The target is a nuclear transport factor 2 family protein from Brochothrix thermosphacta.

Target sequence: MTIQLPDSVRNYFQASNTYESDILLDCFVEDAIFDDIGTIYTGRVAIKNHLVQENNDLNTHTSILKGVKVKDDYLVTAKVSGDFAGSPINFNFLFTTKNEKISKIKISLVD

Starting antibody Fv, numbered sequentially along each chain: VH: EVQLVESGGGLVQPGGSLRLSCAASGFTFSDYIMHWVRQAPGKGLEWVAYIFARVGNTSYADSVKGRFTISADTSKNTAYLQMNSLRAEDTAVYYCARQFTVMNSTLDYWGQGTLVTVSS VL: DIQMTQSPSSLSASVGDRVTITCRASQSIKSLLAWYQQKPGKAPKLLIYSASNLQSGVPSRFSGSRSGTDFTLTISSLQPEDFATYYCQQSKSSPYTFGQGTKVEIK

Predicted complex (target, then binder):
């Protein structure tokens, strides 16, 4: 059963595949937190710069497998493929939103 | 603290076999890709192989393909390199190293190395 | 396979000198290039990842840059502890090839 994801979360995944930095930047609140398996990026500019560099360096593609609401957060499981040793791999993305924009993402490996 | 400790090196005749071990501690072993890199005496670094134990992905340098097998035992936090049909040119210090992240193949922690000598 | 051509193979320098080491990839590796330092009898140590990002605990006198397929490691003011061999490695795709190394010696 597919849940409705917020526009900011859907736009995040779309921009992840088109590498559109302006759309990606607009997905986040100014002081957003990105936790990439323990590496913390603070502020939407730092997050955008990291994501755009990583996506372009690795020719990444991200496919949503499922999304569920967990309390006030959105847990999205997605497959990421690209030019990296672990490809393809499934990640869990836990999104917290504020004012209809992303305030936090926590990424973890799927158990 | 992250620690990697190699063992199993020694003297072996051409055509022989050795198994190297890399005991890991200080991190969640199954979240990381582990590599072997070797260095012949007085020479540069040569990448040998990697394993991502979580999914079973492996890759090998052409110079060792078919002769070496990388494996891991996540219950022991240990990576292995089984080296068969050894040749004189396999003489080197063998390092294990941890990959920085799943998406970045930079090697951020290295063991001390174990010496393998292949000689008649 | 991606070949990494590193230059010079050795250099002599004095404490306080600015040192530049270069590495060229045989094809695009984008920014996926690491620099390592190795002292005699020791394992390599990561200095720089993704061409220009300084690893935690590495002194700020080390920096990395990229121009196309050309990559540069710079030591702004050489210290006695910086006499070592330096290697680049492409981190784009297996086989993850290294440059041949640059030995930095005291003059």
């Amino acid at each position: 059963m597919t849940i409705q994801l917020p526009d900011s979360v859907r736009n995040y995944f779309q921009a992840s595949n088109t590498y559109e930095s302006d759309i990606l930047l607009d997905c986040f609140v100014e002081d957003a937190i990105f936790d990439d398996i323990g590496t913390i990026y603070t502020g939407r500019v730092a997050i955008k710069n990291h994501l755009v560099q990583e996506n372009n360096d690795l020719n990444t593609h991200t496919s949503i497998l499922k999304g569920v609401k967990v309390k006030d957060d959105y847990l999205v499981t997605a497959k990421v493929s690209g030019d990296f040793a672990g490809s393809p791999i499934n990640f869990n993305f836990l999104f917290t939103t504020k004012n209809e924009k992303i305030s936090k993402i926590k990424i973890s490996l799927v158990d | 603290e992250v620690q990697l400790v190699e063992s199993g090196g020694g003297l072996v005749q051409p055509g022989g076999s050795l198994r190297l071990s890399c005991a890991a501690s200080g991190f969640t072993f199954s979240d990381y890709i582990m590599h072997w890199v070797r260095q012949a005496p007085g020479k540069g670094l040569e990448w040998v192989a990697y394993i991502f134990a979580r999914v079973g992905n492996t890759s090998y340098a052409d110079s060792v393909k078919g002769r070496f097998t990388i494996s891991a035992d996540t219950s022991k936090n240990t990576a292995y390199l089984q080296m068969n049909s050894l040749r004189a040119e396999d003489t080197a210090v063998y390092y294990c190293a941890r990959q920085f992240t799943v998406m970045n193949s930079t090697l951020d922690y290295w063991g001390q190395g174990t010496l393998v000598t292949v000689s008649s | 396979d991606i070949q990494m051509t590193q230059s010079p193979s050795s250099l002599s320098a004095s404490v306080g000198d600015r040192v530049t080491i270069t590495c060229r990839a045989s094809q695009s590796i984008k920014s996926l290039l690491a620099w390592y330092q190795q002292k005699p009898g020791k394992a390599p140590k990561l200095l720089i990842y993704s061409a220009s990002n300084l690893q935690s605990g590495v002194p700020s006198r080390f920096s990395g840059s990229r121009s196309g397929t050309d990559f540069t490691l710079t030591i702004s003011s050489l210290q006695p502890e910086d006499f070592a061999t330096y290697y680049c490695q492409q981190s784009k795709s297996s086989p993850y090839t290294f440059g041949q190394g640059t030995k930095v010696e005291i003059k």

The structures and effects described here come from computation, and remain plausible predictions that no measurement has verified.

The first variant combines heavy F52M, heavy Q99W and light S31L. Heavy F52 packs against target G86 and I89, heavy Q99 grazes target A85, and light S31 hydrogen-bonds to target Q53 and D57. The combination is predicted to destabilize the complex severely. No reliable pose emerges, so the cause is uncertain, although methionine lacks a flat ring and leucine cannot replace serine's hydroxyl.

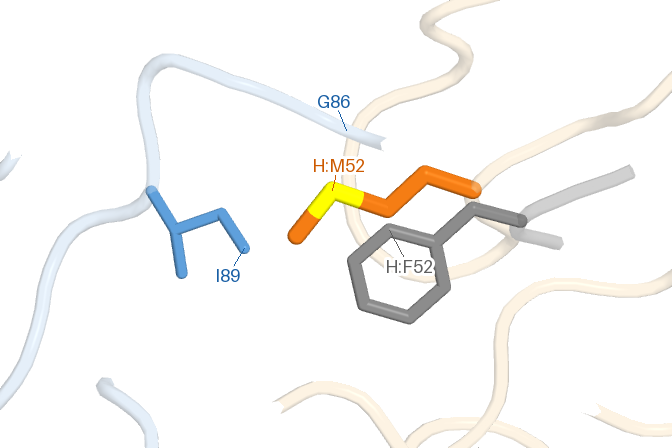
Heavy F52M near target G86 and I89, with the old side chain gray, the new one orange and target residues blue. Each close-up shows one of several predicted models, with close polar atoms joined by dashes; some don't hold up in repeat predictions, and the text doesn't count them.

Heavy T106A and light N53Y alter two residues that make no lasting contact with the target. The calculation favors the pair, which becomes the best design so far. Heavy A106 stays out of contact, but light Y53 brushes target Y41, N49, H50 and Q53, and light S50 gains a backbone hydrogen bond to target Q53. The longer tyrosine may extend the interface along the target helix, though its contribution is not isolated.

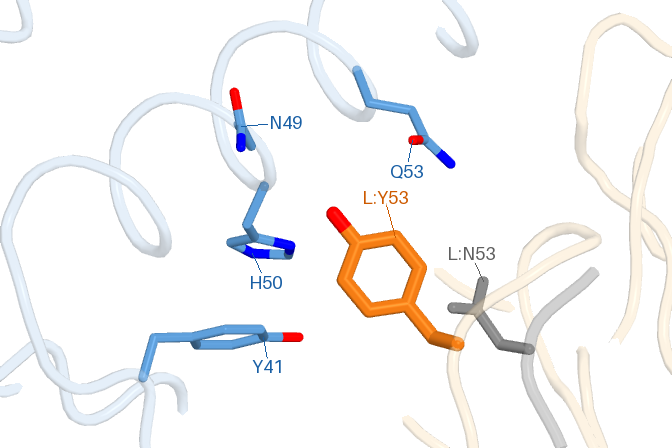
Light N53Y with target Y41, N49, H50 and Q53.

Next come heavy M103R, light S50T and light Y53T. Heavy M103, in CDR-H3, rests against target E54, L58, V80, F84 and F91, while light S50 and Y53 make the contacts just gained. The predicted effect is neutral, and the substitutions are not kept. Heavy R103 forms salt bridges with target D36 and E54 while still packing on L58, F84 and F91. Light T53 loses contact and light T50 only skims target D57, so gains and losses may cancel.

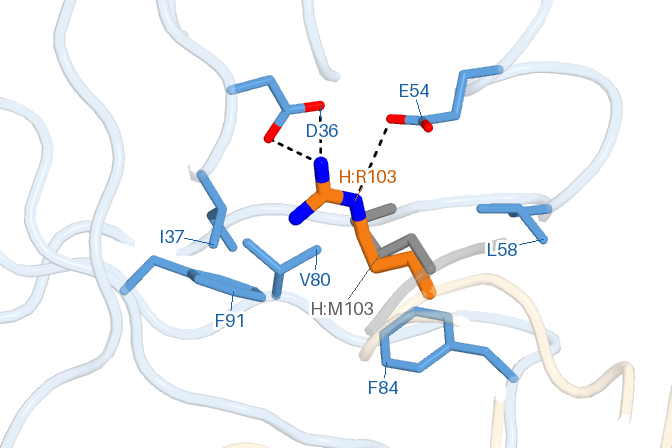
Heavy M103R among target D36, E54, L58, F84 and F91.

Another variant carries heavy F100P, light L32F and light Y53K. Heavy F100 grazes target T39, light L32 packs on target D57 and L58, and light Y53 lies loosely by the helix. This set is expected to hurt badly, and it yields no dependable pose. Proline could distort CDR-H3, or phenylalanine could crowd the helix, but neither idea can be checked.

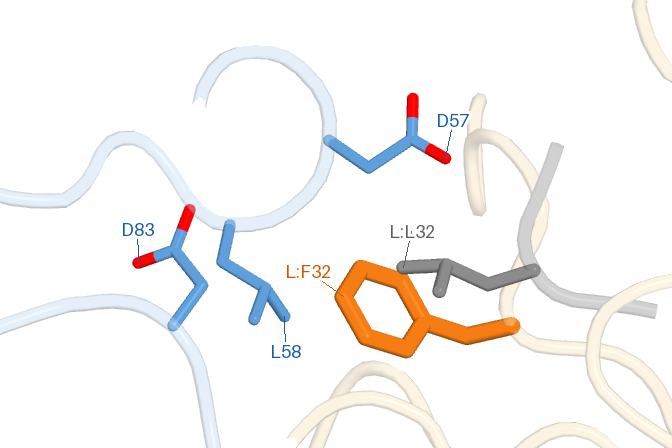
Light L32F beside target D57 and L58.

Heavy N57D and M103Q are joined by light S50D. Heavy N57 lightly touches target A85 and G86, heavy M103 occupies its largely hydrophobic patch, and light S50 bonds through its backbone to target Q53. The calculation disfavors this variant. Heavy D57 gains a hydrogen bond to the backbone of target G86, but heavy Q103 misses target V80, and light S31 loses its side-chain bonds to target Q53 and D57. Added negative charge may be unwelcome near the acidic helix.

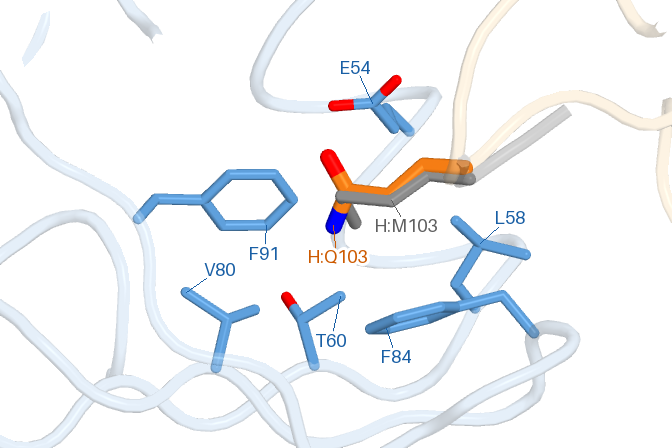
Heavy M103Q among target E54, L58, V80, F84 and F91.

Heavy M103L places a branched side chain in the same patch, and light Y49F changes a framework residue that skims target T39 and Y41. Predicted binding is essentially unchanged, so the best design so far stands. Heavy L103 retains target E54, L58 and F84 but not V80 or F91, and light S31 again loses side-chain hydrogen bonds. The patch apparently tolerates a shorter hydrophobic residue.

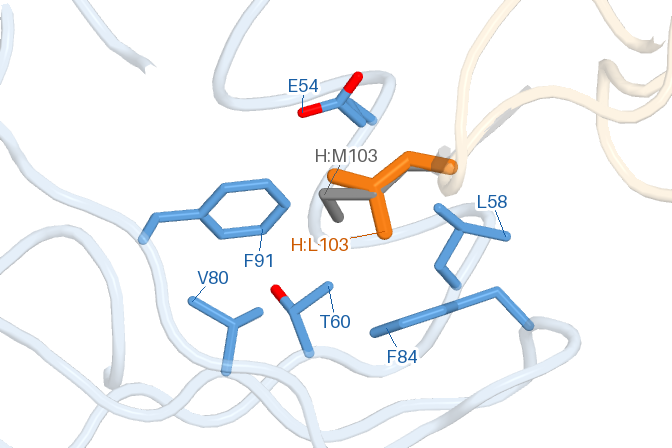
Heavy M103L among target E54, L58, V80, F84 and F91.

Light K30Y and L32N both fall in CDR-L1. Light K30 packs on target N56 and D57 and hydrogen-bonds to N59 and the N56 backbone, while light L32 covers target D57 and L58. Together they are predicted to diminish binding sharply. Light Y30 keeps only the packing on target D57, and light N32 trades its packing for a bond to that residue's backbone. Losing both a positive charge and a nonpolar contact probably weakens the hold on the helix.

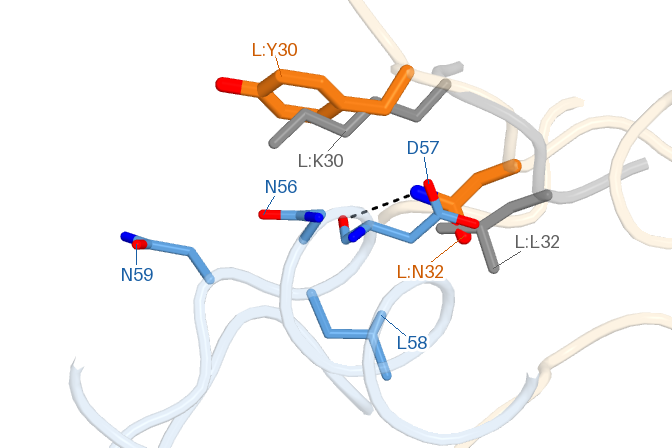
Light K30Y and L32N with target N56, D57, L58 and N59.

Light S31A, L32A and Y49H replace, respectively, the hydrogen-bonding partner of target Q53 and D57, the leucine against target D57 and L58, and the tyrosine near target T39 and Y41. The predicted effect is strongly negative. Light A31 scarcely reaches target D57, and light A32 and H49 make no steady contact. The alanines seem too small to engage the helix.

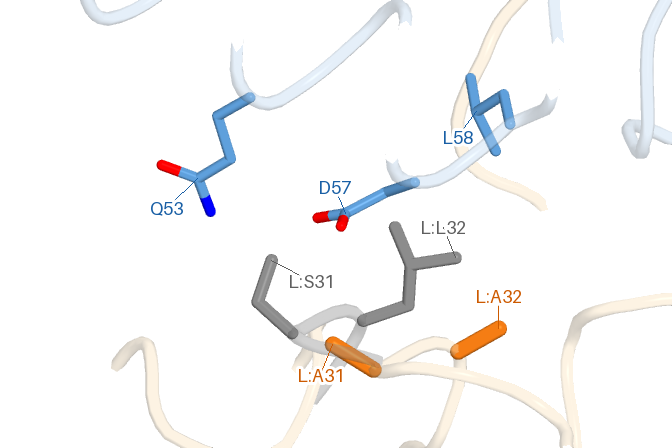
Light S31A and L32A opposite target Q53, D57 and L58.

Heavy V102I enlarges a residue that packs on target F91, and light L32K puts a charge in place of the leucine on target D57 and L58. The calculation strongly disfavors the result. Yet heavy I102 reaches target F84, I89, F91 and L109, and light K32 adds a salt bridge to target E54. Light S31 and S50 lose backbone hydrogen bonds to the helix, but the contacts do not readily explain so large a penalty.

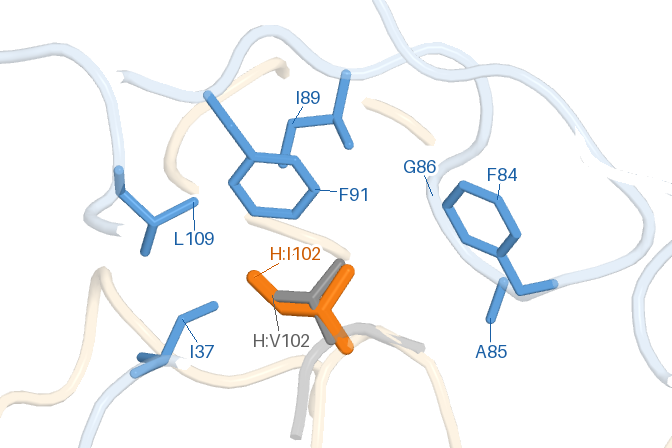
Heavy V102I near target F84, I89, F91 and L109.

In the next variant, heavy Y50N and F52Q replace rings that pack on target A85 and on target G86 and I89, respectively. Light L32Y replaces the leucine on target D57 and L58. A major destabilization of the complex is predicted, with no trustworthy pose. The amides may cover the nonpolar surface poorly, and tyrosine may be too bulky at light 32.

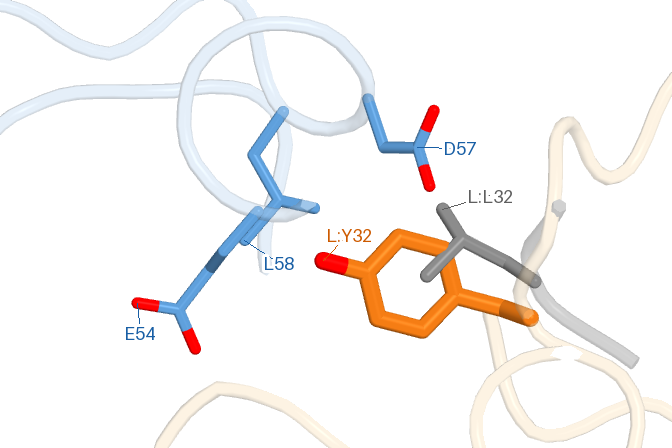
Light L32Y beside target E54, D57 and L58.

Heavy R54I accompanies light S31N and L32H. Heavy R54 packs on target L109 and hydrogen-bonds to the backbone of V110, while light S31 and L32 hold the helix at target Q53, D57 and L58. These substitutions are expected to hurt considerably. Heavy I54 packs on target L109 and D111 but cannot make the hydrogen bond. Light H32 preserves packing, whereas light N31 bonds only to target D57. Polar contacts thin out on both chains, which may account for the decline.

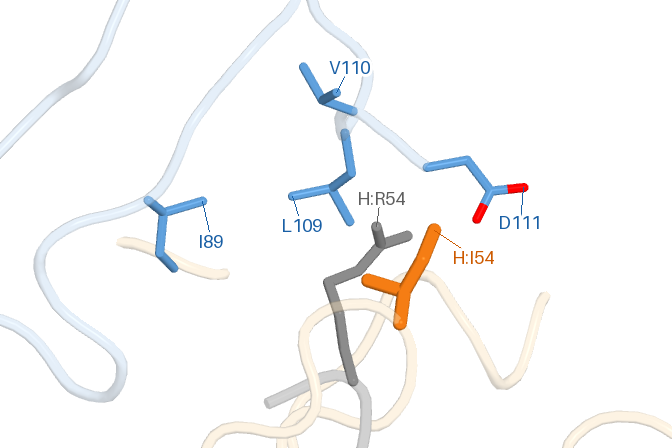
Heavy R54I near target L109, V110 and D111.

Heavy F52H is tested with light Y49P and Y96H. The phenylalanine lies on target G86 and I89, and the tyrosines make glancing contacts, light Y49 with target T39 and Y41 and light Y96 with target A85. Binding is predicted to diminish greatly. Heavy H52 keeps only target I89, light P49 loses contact, and light S31 loses its hydrogen bonds to the helix. A framework proline might disturb the neighboring loops, and histidine offers less hydrophobic surface.

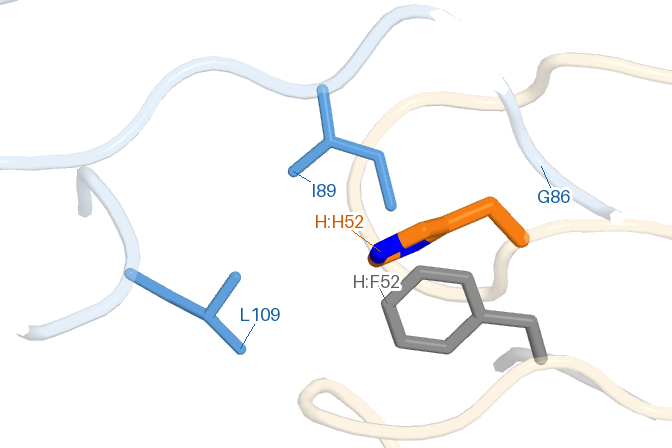
Heavy F52H with target G86, I89 and L109.

Heavy Y32F, I33F and F100L follow. Heavy Y32 has no steady target contact, heavy I33 packs on target A85, and heavy F100 grazes target T39. They are predicted to stabilize the complex, and all are carried into the new best design so far. Heavy F32 now packs on target I37, while heavy F33 and L100 keep their predecessors' partners. Removing the hydroxyl may let the ring settle against isoleucine, though any of the three could contribute.

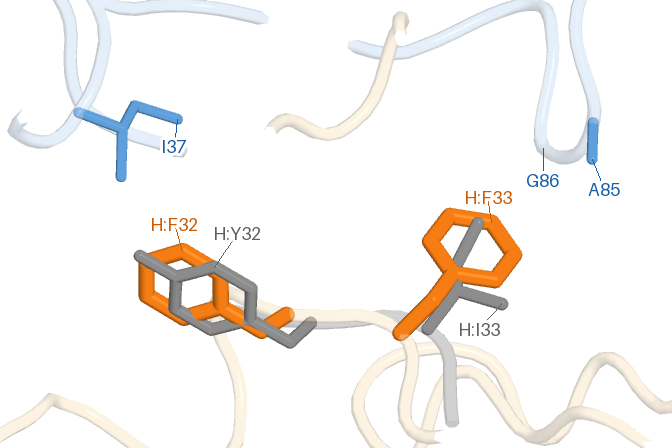
Heavy Y32F and I33F with target I37, A85 and G86.

On this background, heavy R54Y is combined with light S31V and Y53F. Heavy R54 now adds a salt bridge with target D111 to its earlier contacts. Light S31 bonds to target Q53 and D57, and light Y53 packs on target Y41 and bonds to the H50 backbone. The predicted effect is decidedly negative. Heavy Y54 keeps the bond to target V110 but forfeits the salt bridge, while light V31 and F53 merely pack on target Q53. Nonpolar contact seems a poor exchange for these polar interactions.

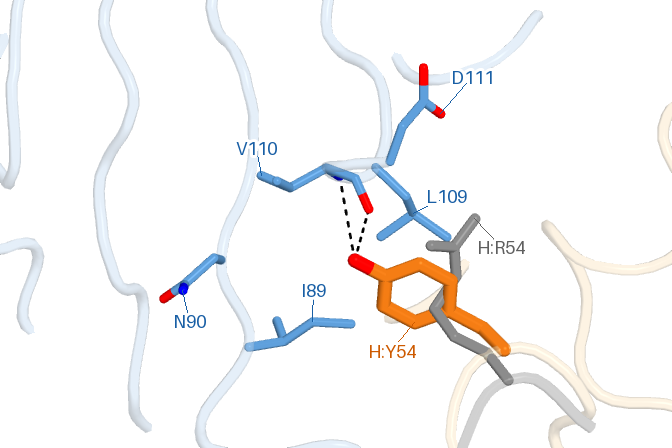
Heavy R54Y near target I89, L109, V110 and D111.

Heavy N57Y, light S50N and light Y53L change a residue skimming target A85 and G86, the backbone partner of target Q53, and the tyrosine on target Y41 and H50. The calculation heavily disfavors them. Heavy Y57 packs on target G86, but both new light residues lose contact, and heavy F32 leaves target I37. The disengagement of CDR-L2 is a plausible cause.

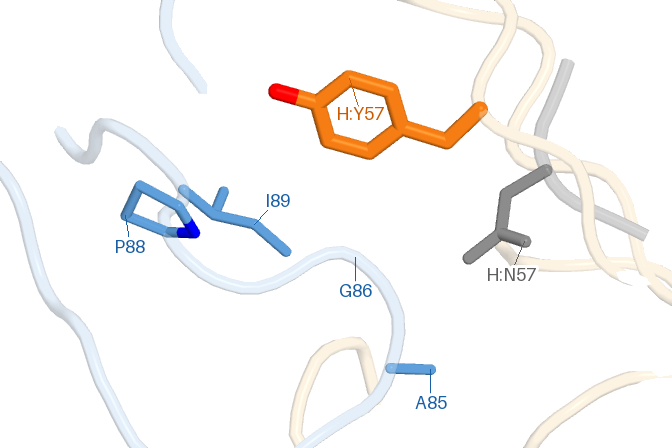
Heavy N57Y beside target A85 and G86.

Heavy V102I and light L32K return, now with heavy S30K. In the best design so far, heavy S30 grazes target L109, heavy V102 packs on target F84, I89, F91 and L109, and light L32 rests on target D57. The variant is expected to hurt. Heavy K30 and light K32 form salt bridges with target D111 and E54, respectively, but heavy I102 gains no new partner and heavy F32 loses target I37. The bridges may not repay the cost of taking charges out of water.

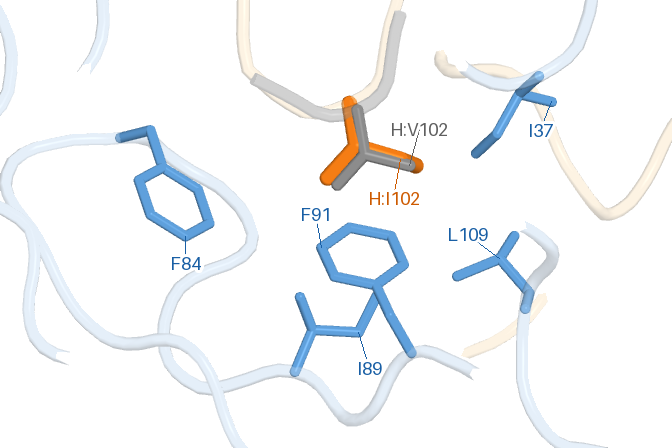
Heavy V102I among target I37, F84, I89, F91 and L109.

Heavy F52W, N57L and V102P alter the ring on target I89, the asparagine near target A85 and G86, and the valine on target F84, I89, F91 and L109. The set is predicted to boost binding and becomes the best design so far. Heavy W52 spans target I89 and L109, heavy L57 packs on target A85, and heavy P102 meets target I37, F91 and L109. Broader hydrophobic coverage and a stiffer CDR-H3 are both possible reasons, and the substitutions share the credit.

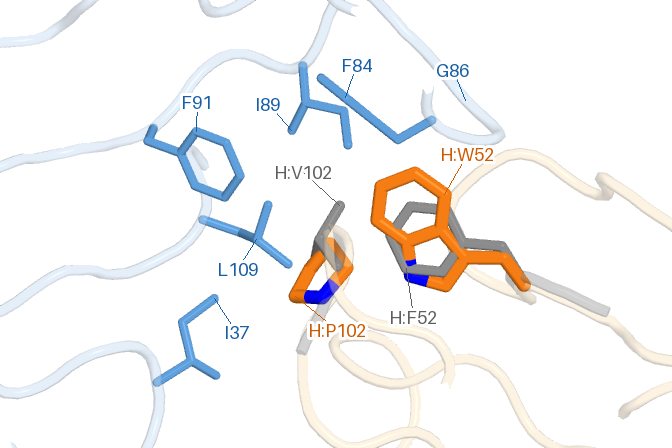
Heavy F52W and V102P with target I37, I89, F91 and L109.

Heavy F32S and light Y53R each replace an aromatic residue. Heavy F32 packs on target I37, while light Y53 packs on target Y41 and H50 and bonds to the backbones of N49 and H50. The exchange is predicted to destabilize the complex. Heavy S32 loses contact, light R53 only hydrogen-bonds to target Q53, and heavy P102 shifts from target I37, F91 and L109 to I89. The rings may help seat the neighboring loops as well as supply contacts.

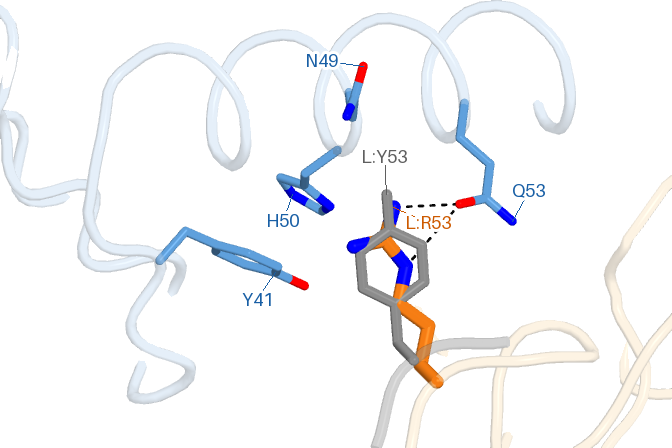
Light Y53R with target Y41, N49, H50 and Q53.

The best design overall carries heavy Y32F, I33F, F52W, N57L, F100L, V102P and T106A, together with light N53Y. The calculation favors it strongly over the starting design and models its interface with confidence.

Final sequence: VH: EVQLVESGGGLVQPGGSLRLSCAASGFTFSDFFMHWVRQAPGKGLEWVAYIWARVGLTSYADSVKGRFTISADTSKNTAYLQMNSLRAEDTAVYYCARQLTPMNSALDYWGQGTLVTVSS VL: DIQMTQSPSSLSASVGDRVTITCRASQSIKSLLAWYQQKPGKAPKLLIYSASYLQSGVPSRFSGSRSGTDFTLTISSLQPEDFATYYCQQSKSSPYTFGQGTKVEIK

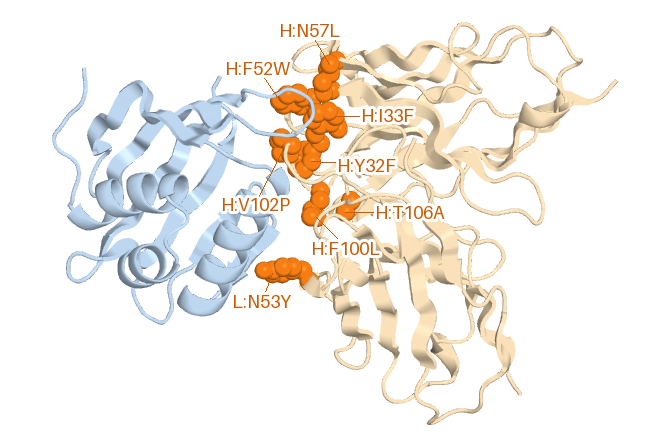
The whole final complex, with the target pale blue, the binder pale orange and side chains that differ from the start as orange spheres.

For this target, the predictions favor a heavy chain that covers the hydrophobic surface formed by target I37, V80, F84, A85, I89, F91 and L109. That means aromatic rings at heavy 32, 33 and 52, leucine at heavy 57, a compact residue such as proline at heavy 102, and methionine at heavy 103, where leucine and arginine also appear tolerable. At the edge of this surface, arginine at heavy 54 suits the backbone of target V110 and the charge of D111.

The target helix from N49 to L58 appears to want a closely fitted, more polar partner. The favored light chain has lysine at 30, serine at 31 and 50, and leucine at 32 against target D57 and L58. Tyrosine at light 53 supplies a ring for target Y41 and H50 and a hydroxyl for the helix backbone.

The predictions argue against replacing light S31, light L32 or heavy R54, and against smaller or more polar residues at heavy 52, since every variant containing such a change is disfavored. An extra salt bridge does not by itself signal a better design. Because the substitutions are always tested in groups, these preferences are inferences about each position.